# Reading an antibody interface on a HIRAN domain, edit by edit

The target is a HIRAN domain-containing protein from a marine sediment metagenome, possibly just one domain of it. The binding site spans loops, short helices and strand edges, mixing hydrophobic patches with charged side chains. The binder is an antibody Fv.

Target sequence: MSAIESAIVGIKFHPGSHDKLLETKDGEPVALVRQPDNKYDPNAVACEIDGQMCGFVPADQAKTLAPDIDAGRRVTATLHGYNKLTIEVKDEPDRAAAE

Starting design: VH: EVKLHQSGAELVNPGASVKISCKAPGYNINFFTIEWVKQRPGHGLEWIGEIEPSYNVINYNEKFKDKATFTADTSSNTAYMQLSSLTSDDSAVYYCAKDSFLYWGQGTTVTVSS VL: DIELTQSPSSMYASLGERVTITCKASQDVRKVLNWFQQKPGKSPKTLIYHANKLKDGVPSRFSGSGSGQDYSLIISSLEFEDMGIYYCLQFYSLPDTFGGGTKLELK

The two are predicted to dock like this:
């Protein structure tokens, strides 16, 4: 299990993103949503909170995270402050929910 | 603590160009928006624009779109602003800031001789 | 462009006094507004971000409040090192804009 410090980028280009980020408390989950068909970056990893698009994981980190997500590894993110992420990559799939 | 380090003061002739650097040691500039700000006595603080290096997104204040050019070099972790066709109105202190203006550089004084 | 109007433009205050500086935006900026302190010859220093969040390392006597178009910076008990110029900045809508500043001097 490893933790990666990251951020949400591209916030100004998504309507309502400022509002969503400002209302979200520290430690709340951020959904990492793959966009393999993104025409600007096939490794793109979108950041969503309550289903609302808020931006992207930085491209250089997305390059390493996208293969892990596509391979089915558990990758989770939590929000800290306005736009900071802690991303955790599990070494093995999380089996707790199945039991 | 995050430290932004800017290049040193510049004394230049009218019509010349200068390139100011802004370095963020220990941090990957692809994680942050780098902001550029001008401060001139009697004119307050003016936003020049910003660069988000991760996806190479640049927003210029319309007032500065023909004056300033932003670049970033991720291998050296350095952002740059080039100011072109300098006039006396460009004499000012220029700041970089990062991460939605949470951290500021020390400033770079540009003096355009007459 | 969103205009930020700070009040007052300058003021004198005594040590220990509660100081309030205001910033009025020409449009709703949704708390996407920061406060800075600048001392002579120095770069701006961020005190408050997103209207009401205290930046780490900034003394707790500083606070921010407000929403919509109306924002305030508050110093609960003025200290000597608090002299300087205070600015607000909105970065909700492009272009980002600064207030005109409030100069705070010791009475």
């Amino acid at each position: 299990m490893s933790a990666i410090e990251s951020a949400i980028v591209g916030i100004k280009f998504h309507p309502g993103s400022h509002d969503k980020l400002l209302e979200t408390k520290d430690g709340e989950p951020v959904a990492l949503v793959r966009q393999p068909d993104n025409k600007y970056d096939p490794n793109a990893v979108a950041c969503e909170i309550d289903g609302q698009m808020c931006g992207f994981v930085p491209a250089d980190q997305a390059k390493t995270l996208a293969p892990d997500i596509d391979a089915g590894r558990r990758v989770t993110a939590t929000l800290h402050g306005y736009n900071k992420l802690t991303i955790e990559v599990k070494d093995e799939p999380d089996r707790a929910a199945a039991e | 603590e995050v430290k932004l380090h800017q290049s040193g003061a510049e004394l230049v002739n009218p019509g010349a160009s200068v390139k100011i650097s802004c370095k963020a040691p220990g941090y990957n500039i692809n994680f942050f928006t780098i902001e550029w700000v001008k401060q001139r006595p009697g004119h307050g603080l003016e936003w020049i624009g910003e660069i988000e290096p991760s996806y190479n997104v640049i927003n210029y204040n319309e007032k500065f779109k023909d004056k300033a050019t932003f670049t970033a070099d991720t291998s050296s972790n350095t952002a740059y602003m080039q100011l072109s066709s300098l006039t006396s109105d460009d004499s000012a202190v220029y700041y970089c800031a990062k991460d939605s203006f949470l951290y500021w550089g020390q400033g770079t004084t540009v003096t355009v001789s007459s | 462009d969103i205009e930020l109007t700070q009040s007052p433009s300058s003021m004198y205050a005594s040590l220990g006094e509660r100081v309030t500086i205001t910033c009025k935006a020409s449009q709703d900026v949704r708390k996407v507004l920061n406060w800075f302190q600048q001392k002579p010859g120095k770069s701006p220093k961020t005190l408050i971000y997103h209207a009401n969040k205290l930046k780490d390392g900034v003394p707790s006597r500083f606070s921010g409040s407000g929403s919509g178009q109306d924002y305030s910076l508050i110093i609960s008990s003025l200290e000597f090192e608090d002299m300087g110029i205070y600015y607000c900045l909105q970065f909700y809508s492009l272009p980002d804009t600064f207030g005109g500043g409030t100069k705070l001097e010791l009475k």

Numbering is sequential along each chain, with no antibody scheme applied. Nothing here is measured: all structures and binding effects are computational predictions.

At the start, heavy-chain CDR-H2 lies against target Val9, Gly10, Phe13 and the stretch from Phe56 to Ala59, while the light chain covers target His18 and Leu22. Salt bridges reach target Lys12, Asp19 and Lys84. The starting design is the initial running best.

## 1. Heavy-chain Asp99→Asn / light-chain Arg30→Glu

This variant scores far below the starting design. Heavy-chain Asp99 normally pairs with target Lys84, and light-chain Arg30 with target Asp19. The edits neutralize one charge and reverse the other, putting acid opposite acid. That plausibly explains why no reliable binding mode emerges, though the two effects cannot be separated.

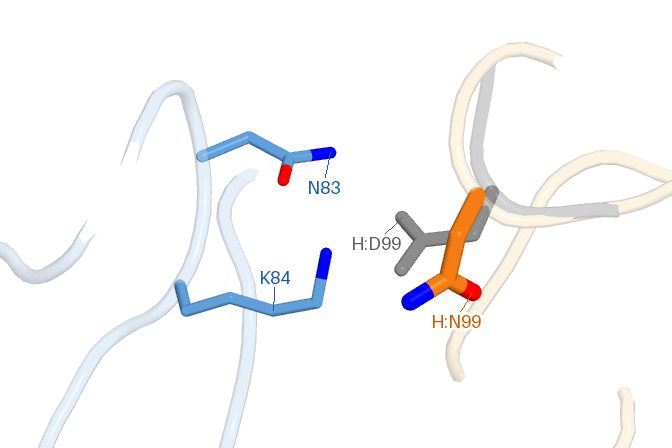
Heavy-chain Asp99→Asn laid onto the earlier pose near target Asn83 and Lys84, with the old side chain gray, the new one orange and target residues blue. In every panel, a dashed line is a polar contact in that particular model; only those that persist from model to model count as bonds in the text.

## 2. Heavy-chain Phe31→Leu

Predicted affinity rises, and this becomes the running best. In CDR-H1, Phe31 rests against target Pro58 and Gln61; leucine keeps only Pro58. Heavy-chain Tyr55 also loses its hydrogen bond to the backbone of target Val57. A smaller hydrophobic side chain may fit better here, but the contacts alone don't explain the gain.

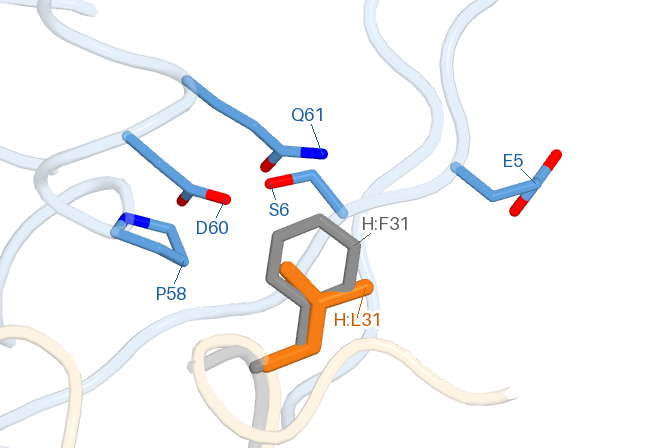
Heavy-chain Phe31→Leu beside target Ser6, Pro58 and Gln61.

## 3. Heavy-chain Glu50→Gln / heavy-chain Val57→Ile / light-chain Val32→Ala

The combination scores above the running best, and all three edits carry forward. Heavy-chain Gln50 gives up the glutamate's salt bridge to target Lys12, and Ile57 trades packing on target Phe13 for a glancing contact with Gly10. Light-chain Ala32 keeps target Leu22 but releases His18.

The gains appear elsewhere: heavy-chain Leu31 reaches target Ser6, light-chain Arg30 pairs with target Glu23, and the light-chain Phe91 backbone hydrogen-bonds to target Lys12. The interface may be settling differently, but no single edit can take the credit.

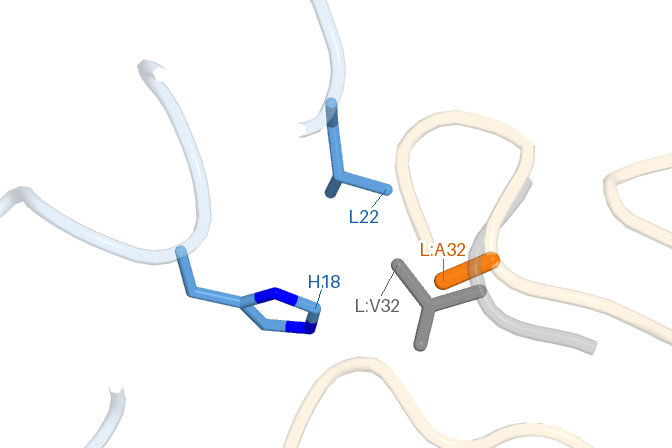
Light-chain Val32→Ala beside target His18 and Leu22.

## 4. Heavy-chain Tyr55→Thr / light-chain Tyr92→Lys

These edits are predicted to weaken binding sharply. Heavy-chain Tyr55 lies against target Val9, Asp41, Pro58 and Ala59 and hydrogen-bonds to Asp41. In CDR-L3, Tyr92 covers target His18, Asp19 and Leu22, hydrogen-bonding to Asp19 and, through its backbone, to His18. Neither replacement offers a broad ring with a polar tip, and the complex cannot be modelled with confidence.

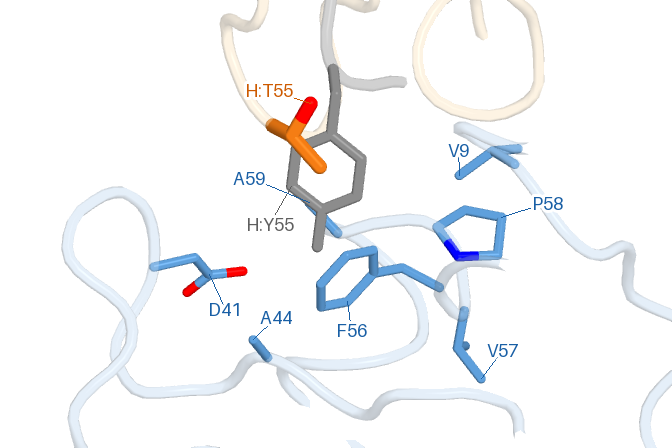
Heavy-chain Tyr55→Thr among target Val9, Asp41, Pro58 and Ala59.

## 5. Heavy-chain Phe32→Ser / heavy-chain Glu52→Asp

Predicted affinity falls steeply. Heavy-chain Glu52 hydrogen-bonds to the backbone of target Gly10, and aspartate, a methylene shorter, may not reach. Phe32 only brushes target Lys84, though its ring could support CDR-H1. Without a dependable pose, either explanation remains open.

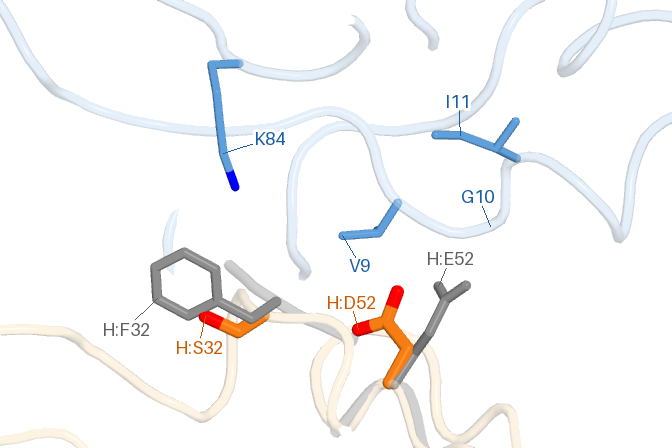
Heavy-chain Glu52→Asp and Phe32→Ser laid onto the earlier pose near target Gly10 and Lys84.

## 6. Heavy-chain Ser54→Thr / heavy-chain Tyr55→Lys / light-chain Tyr92→Arg

The variant lands far below the running best. Heavy-chain Ser54 sits against target Pro58 and hydrogen-bonds to the Ala59 backbone, where an extra methyl might crowd it. Both tyrosines are also gone. Positive charges look reasonable near target Asp41 and Asp19, yet no convincing pose results, suggesting that charge cannot replace ring packing.

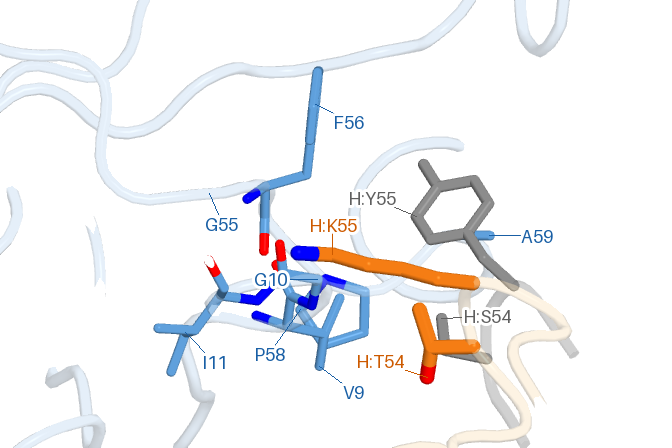
Heavy-chain Tyr55→Lys and Ser54→Thr laid onto the earlier pose near target Val9, Pro58 and Ala59.

## 7. Heavy-chain Asn30→Leu / heavy-chain Leu31→Phe

This pair is predicted to weaken binding greatly, leaving the pose uncertain. Heavy-chain Asn30 hydrogen-bonds to target Asp60, which a leucine side chain cannot do. Phenylalanine replaces the leucine touching target Ser6 and Pro58, reversing an earlier gain. Since the starting design docks with Phe31, losing the polar partner for Asp60 probably contributes.

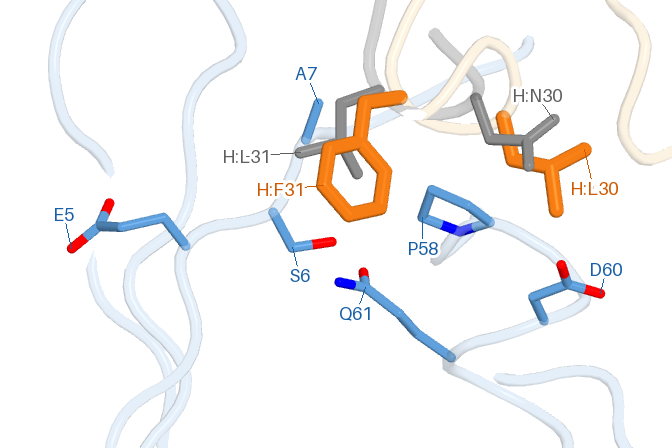
Heavy-chain Leu31→Phe and Asn30→Leu near target Ser6, Pro58 and Asp60.

## 8. Heavy-chain Tyr55→Asn

On its own, this edit scores far below the running best and yields no trustworthy pose. Asparagine can hydrogen-bond, but it is probably too short to reach target Asp41 while covering Val9, Pro58 and Ala59. Losing heavy-chain Tyr55 could therefore be enough to explain variants 4 and 6, leaving light-chain Tyr92's importance unresolved.

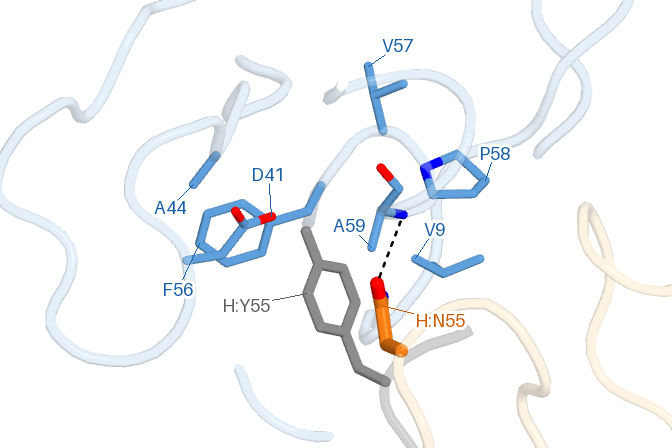
Heavy-chain Tyr55→Asn among target Val9, Asp41, Pro58 and Ala59.

## 9. Heavy-chain Ile57→Met / light-chain Ser93→Gly

The edits are predicted to strengthen binding, and both join the running best. Where heavy-chain Ile57 grazes target Gly10, the longer, unbranched methionine lies across Val9, Gly10 and Phe13. Light-chain Gly93 gives up the serine's faint contact with target Lys12, and neighbouring Tyr92 stops packing against target His18. Methionine's hydrophobic coverage is the likelier benefit, although it is not tested alone.

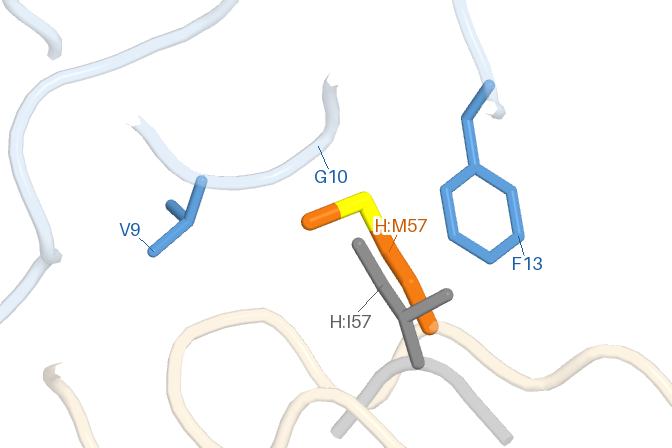
Heavy-chain Ile57→Met beside target Val9, Gly10 and Phe13.

## 10. Heavy-chain Phe32→Tyr / light-chain Ala32→Ile

Predicted affinity drops by a wide margin. Neither heavy-chain ring makes a lasting target contact. Light-chain Ile32 keeps target Leu22 and adds Tyr82, while heavy-chain Tyr55 gains target Phe56 and light-chain Tyr92 regains packing on target His18. However, light-chain Arg30 loses target Glu23, and His18 loses Phe91 packing and Tyr92's backbone hydrogen bond. The bulkier isoleucine may nudge the light chain out of position.

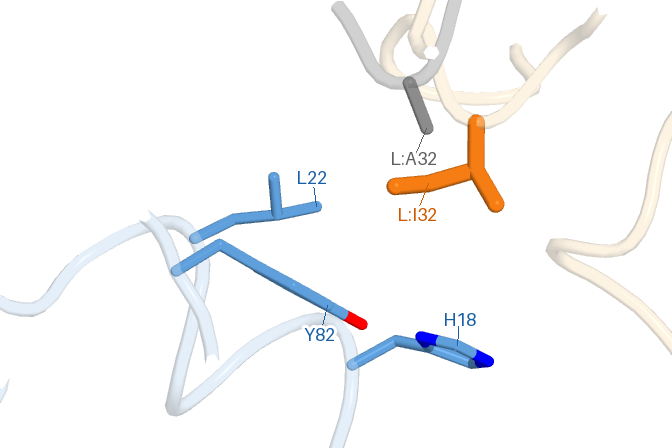
Light-chain Ala32→Ile near target His18, Leu22 and Tyr82.

## 11. Heavy-chain Ile58→Thr / light-chain Ala32→Ile / light-chain Asp96→Asn

This set scores far below the running best. Heavy-chain position 58 skims target Phe13 either way, though Met57 loses target Val9. Light-chain Asn96 reduces the salt bridge with target Lys12 to a hydrogen bond. Ile32 adds target His18 to its Leu22 contact, and again light-chain Arg30 loses target Glu23 and Phe91 its His18 packing. The repetition supports crowding by isoleucine, but the lost charge may matter too.

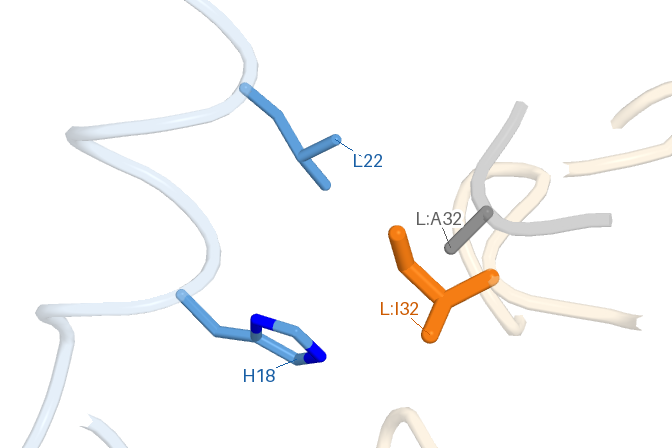
Light-chain Ala32→Ile beside target His18 and Leu22.

## 12. Heavy-chain Thr33→Glu / heavy-chain Asp99→Asn

Binding is predicted to weaken substantially. Heavy-chain Thr33 has no stable target contact, whereas Glu33 hydrogen-bonds to the target Gly10 backbone; Glu52 loses its own bond there. Heavy-chain Glu35 and Gln50 engage target Lys12, but Tyr55 loses its hydrogen bond to target Asp41 and Met57 leaves target Val9. In CDR-H3, Asn99 abandons the salt bridge with target Lys84 and merely grazes Asn83. The new contacts apparently don't compensate.

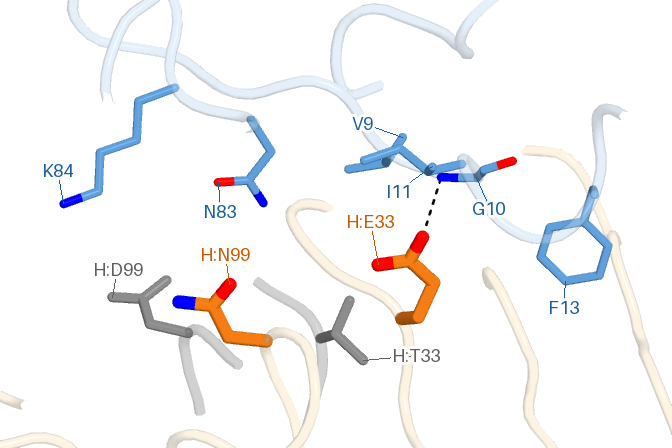
Heavy-chain Thr33→Glu and Asp99→Asn near target Gly10, Asn83 and Lys84.

## 13. Heavy-chain Thr33→Glu / heavy-chain Ser100→Asp / light-chain Arg30→Lys

Predicted affinity falls a long way. Heavy-chain Glu33 bonds to the backbone of target Gly10 and Ile11, with the same Glu52, Tyr55 and Met57 losses as before, suggesting that it displaces CDR-H2. Asp100 adds only a faint touch on target Tyr82. Light-chain Lys30 keeps its charge but loses the salt bridges to target Asp19 and Glu23, just brushing Asp19 and Leu22. Arginine's broad guanidinium group may span those acids better.

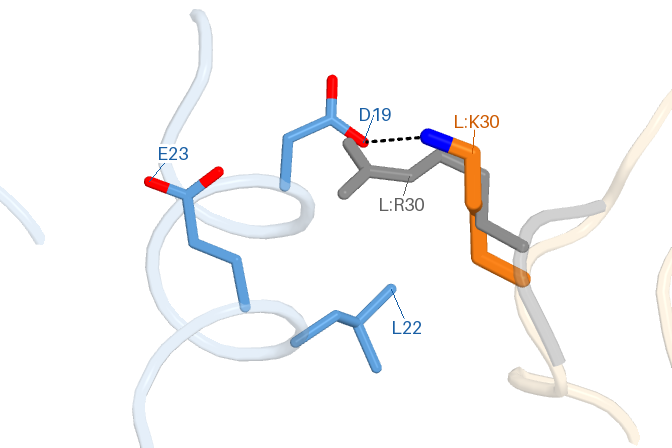
Light-chain Arg30→Lys near target Asp19, Leu22 and Glu23.

## 14. Heavy-chain Ile58→Thr / light-chain Leu94→Ser

The pair scores far below the running best. Light-chain Leu94 rests against target Lys12, presumably along its hydrocarbon stem, and serine loses that contact. Heavy-chain Thr58 still skims target Phe13, but Met57 leaves target Val9 and Gly10, and Tyr55 loses its hydrogen bond to target Asp41, despite new packing elsewhere. Met57 also slips in variant 11, so Ile58 may help position it.

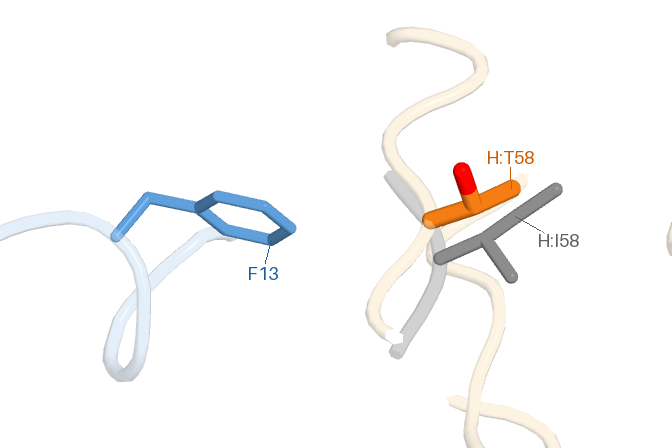
Heavy-chain Ile58→Thr near target Phe13.

## 15. Heavy-chain Tyr55→Lys / light-chain Arg30→Lys / light-chain Leu94→Trp

These changes are predicted to weaken binding severely, and no reliable pose remains. They replace the heavy-chain ring on target Val9, Asp41 and Ala59 and the light-chain arginine spanning target Asp19 and Glu23. Tryptophan may be too large beside target Lys12, but losing Tyr55 could account for the result alone.

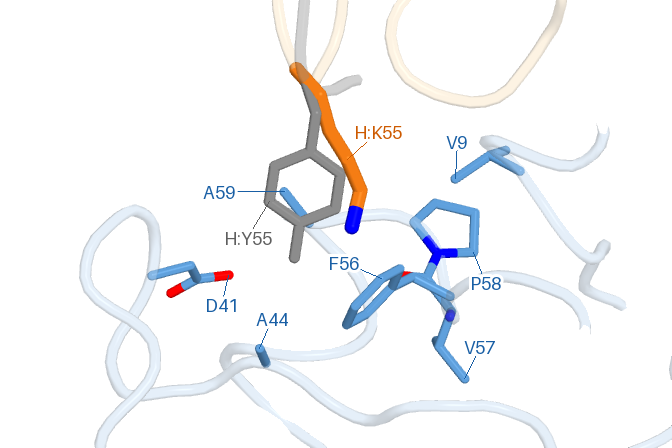
Heavy-chain Tyr55→Lys laid onto the earlier pose near target Val9, Asp41 and Ala59.

## 16. Heavy-chain Ser54→Tyr / heavy-chain Tyr55→Ile / heavy-chain Met57→Tyr

This variant scores far below the running best, with no credible docking. Heavy-chain Ile55 is hydrophobic but cannot hydrogen-bond to target Asp41. The new rings replace a small serine beside target Pro58 and Ala59 and a flexible methionine over target Val9, Gly10 and Phe13. Nearby aromatics apparently cannot stand in for Tyr55.

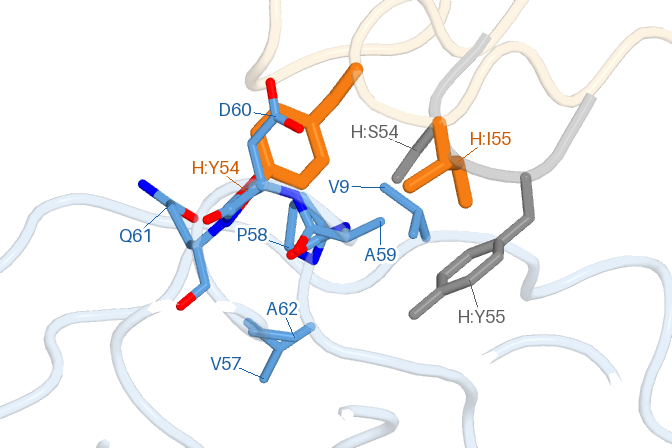
Heavy-chain Tyr55→Ile and Ser54→Tyr near target Val9, Pro58 and Ala59.

## The overall best and what the target favors

Variant 9 is the overall best, scoring far above the start with a confidently modelled interface. It carries heavy-chain Phe31→Leu / Glu50→Gln / Ile at 57 advanced to Met (Val57→Met overall), plus light-chain Val32→Ala / Ser93→Gly.

Final design: VH: EVKLHQSGAELVNPGASVKISCKAPGYNINLFTIEWVKQRPGHGLEWIGQIEPSYNMINYNEKFKDKATFTADTSSNTAYMQLSSLTSDDSAVYYCAKDSFLYWGQGTTVTVSS VL: DIELTQSPSSMYASLGERVTITCKASQDVRKALNWFQQKPGKSPKTLIYHANKLKDGVPSRFSGSGSGQDYSLIISSLEFEDMGIYYCLQFYGLPDTFGGGTKLELK

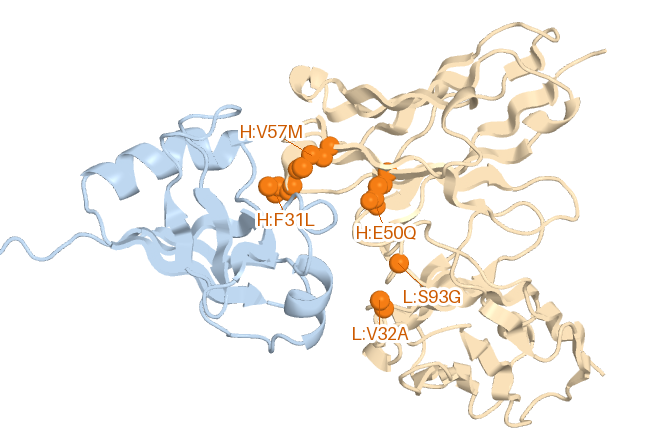
The final complex, with the target pale blue, the binder pale orange and side chains that differ from the start as orange spheres.

The clearest predicted preferences come from single heavy-chain edits: tyrosine at 55, covering target Val9 and Ala59 while bonding to Asp41, and leucine over phenylalanine at 31, against target Pro58.

The remaining advice rests on combined edits. On the heavy chain, the predictions favor flexible, hydrophobic Met57 over target Val9 and Phe13, supported by Ile58. Glu52 and small Ser54 bond to the target backbone, polar Asn28 and Asn30 meet target Asp60, and acidic Asp99 pairs with target Lys84.

On the light chain, they favor Arg30 across target Asp19 and Glu23, small Ala32 at target Leu22, and aromatic Phe91 and Tyr92 along the helix bearing target His18. Leu94 and Asp96 give target Lys12 a hydrophobic neighbour and a countercharge.

The predictions argue against replacing heavy-chain Tyr55, adding glutamate at heavy-chain 33, enlarging light-chain 32, or swapping light-chain Arg30 even for lysine. An added contact tends not to help when it comes at the cost of these established interactions.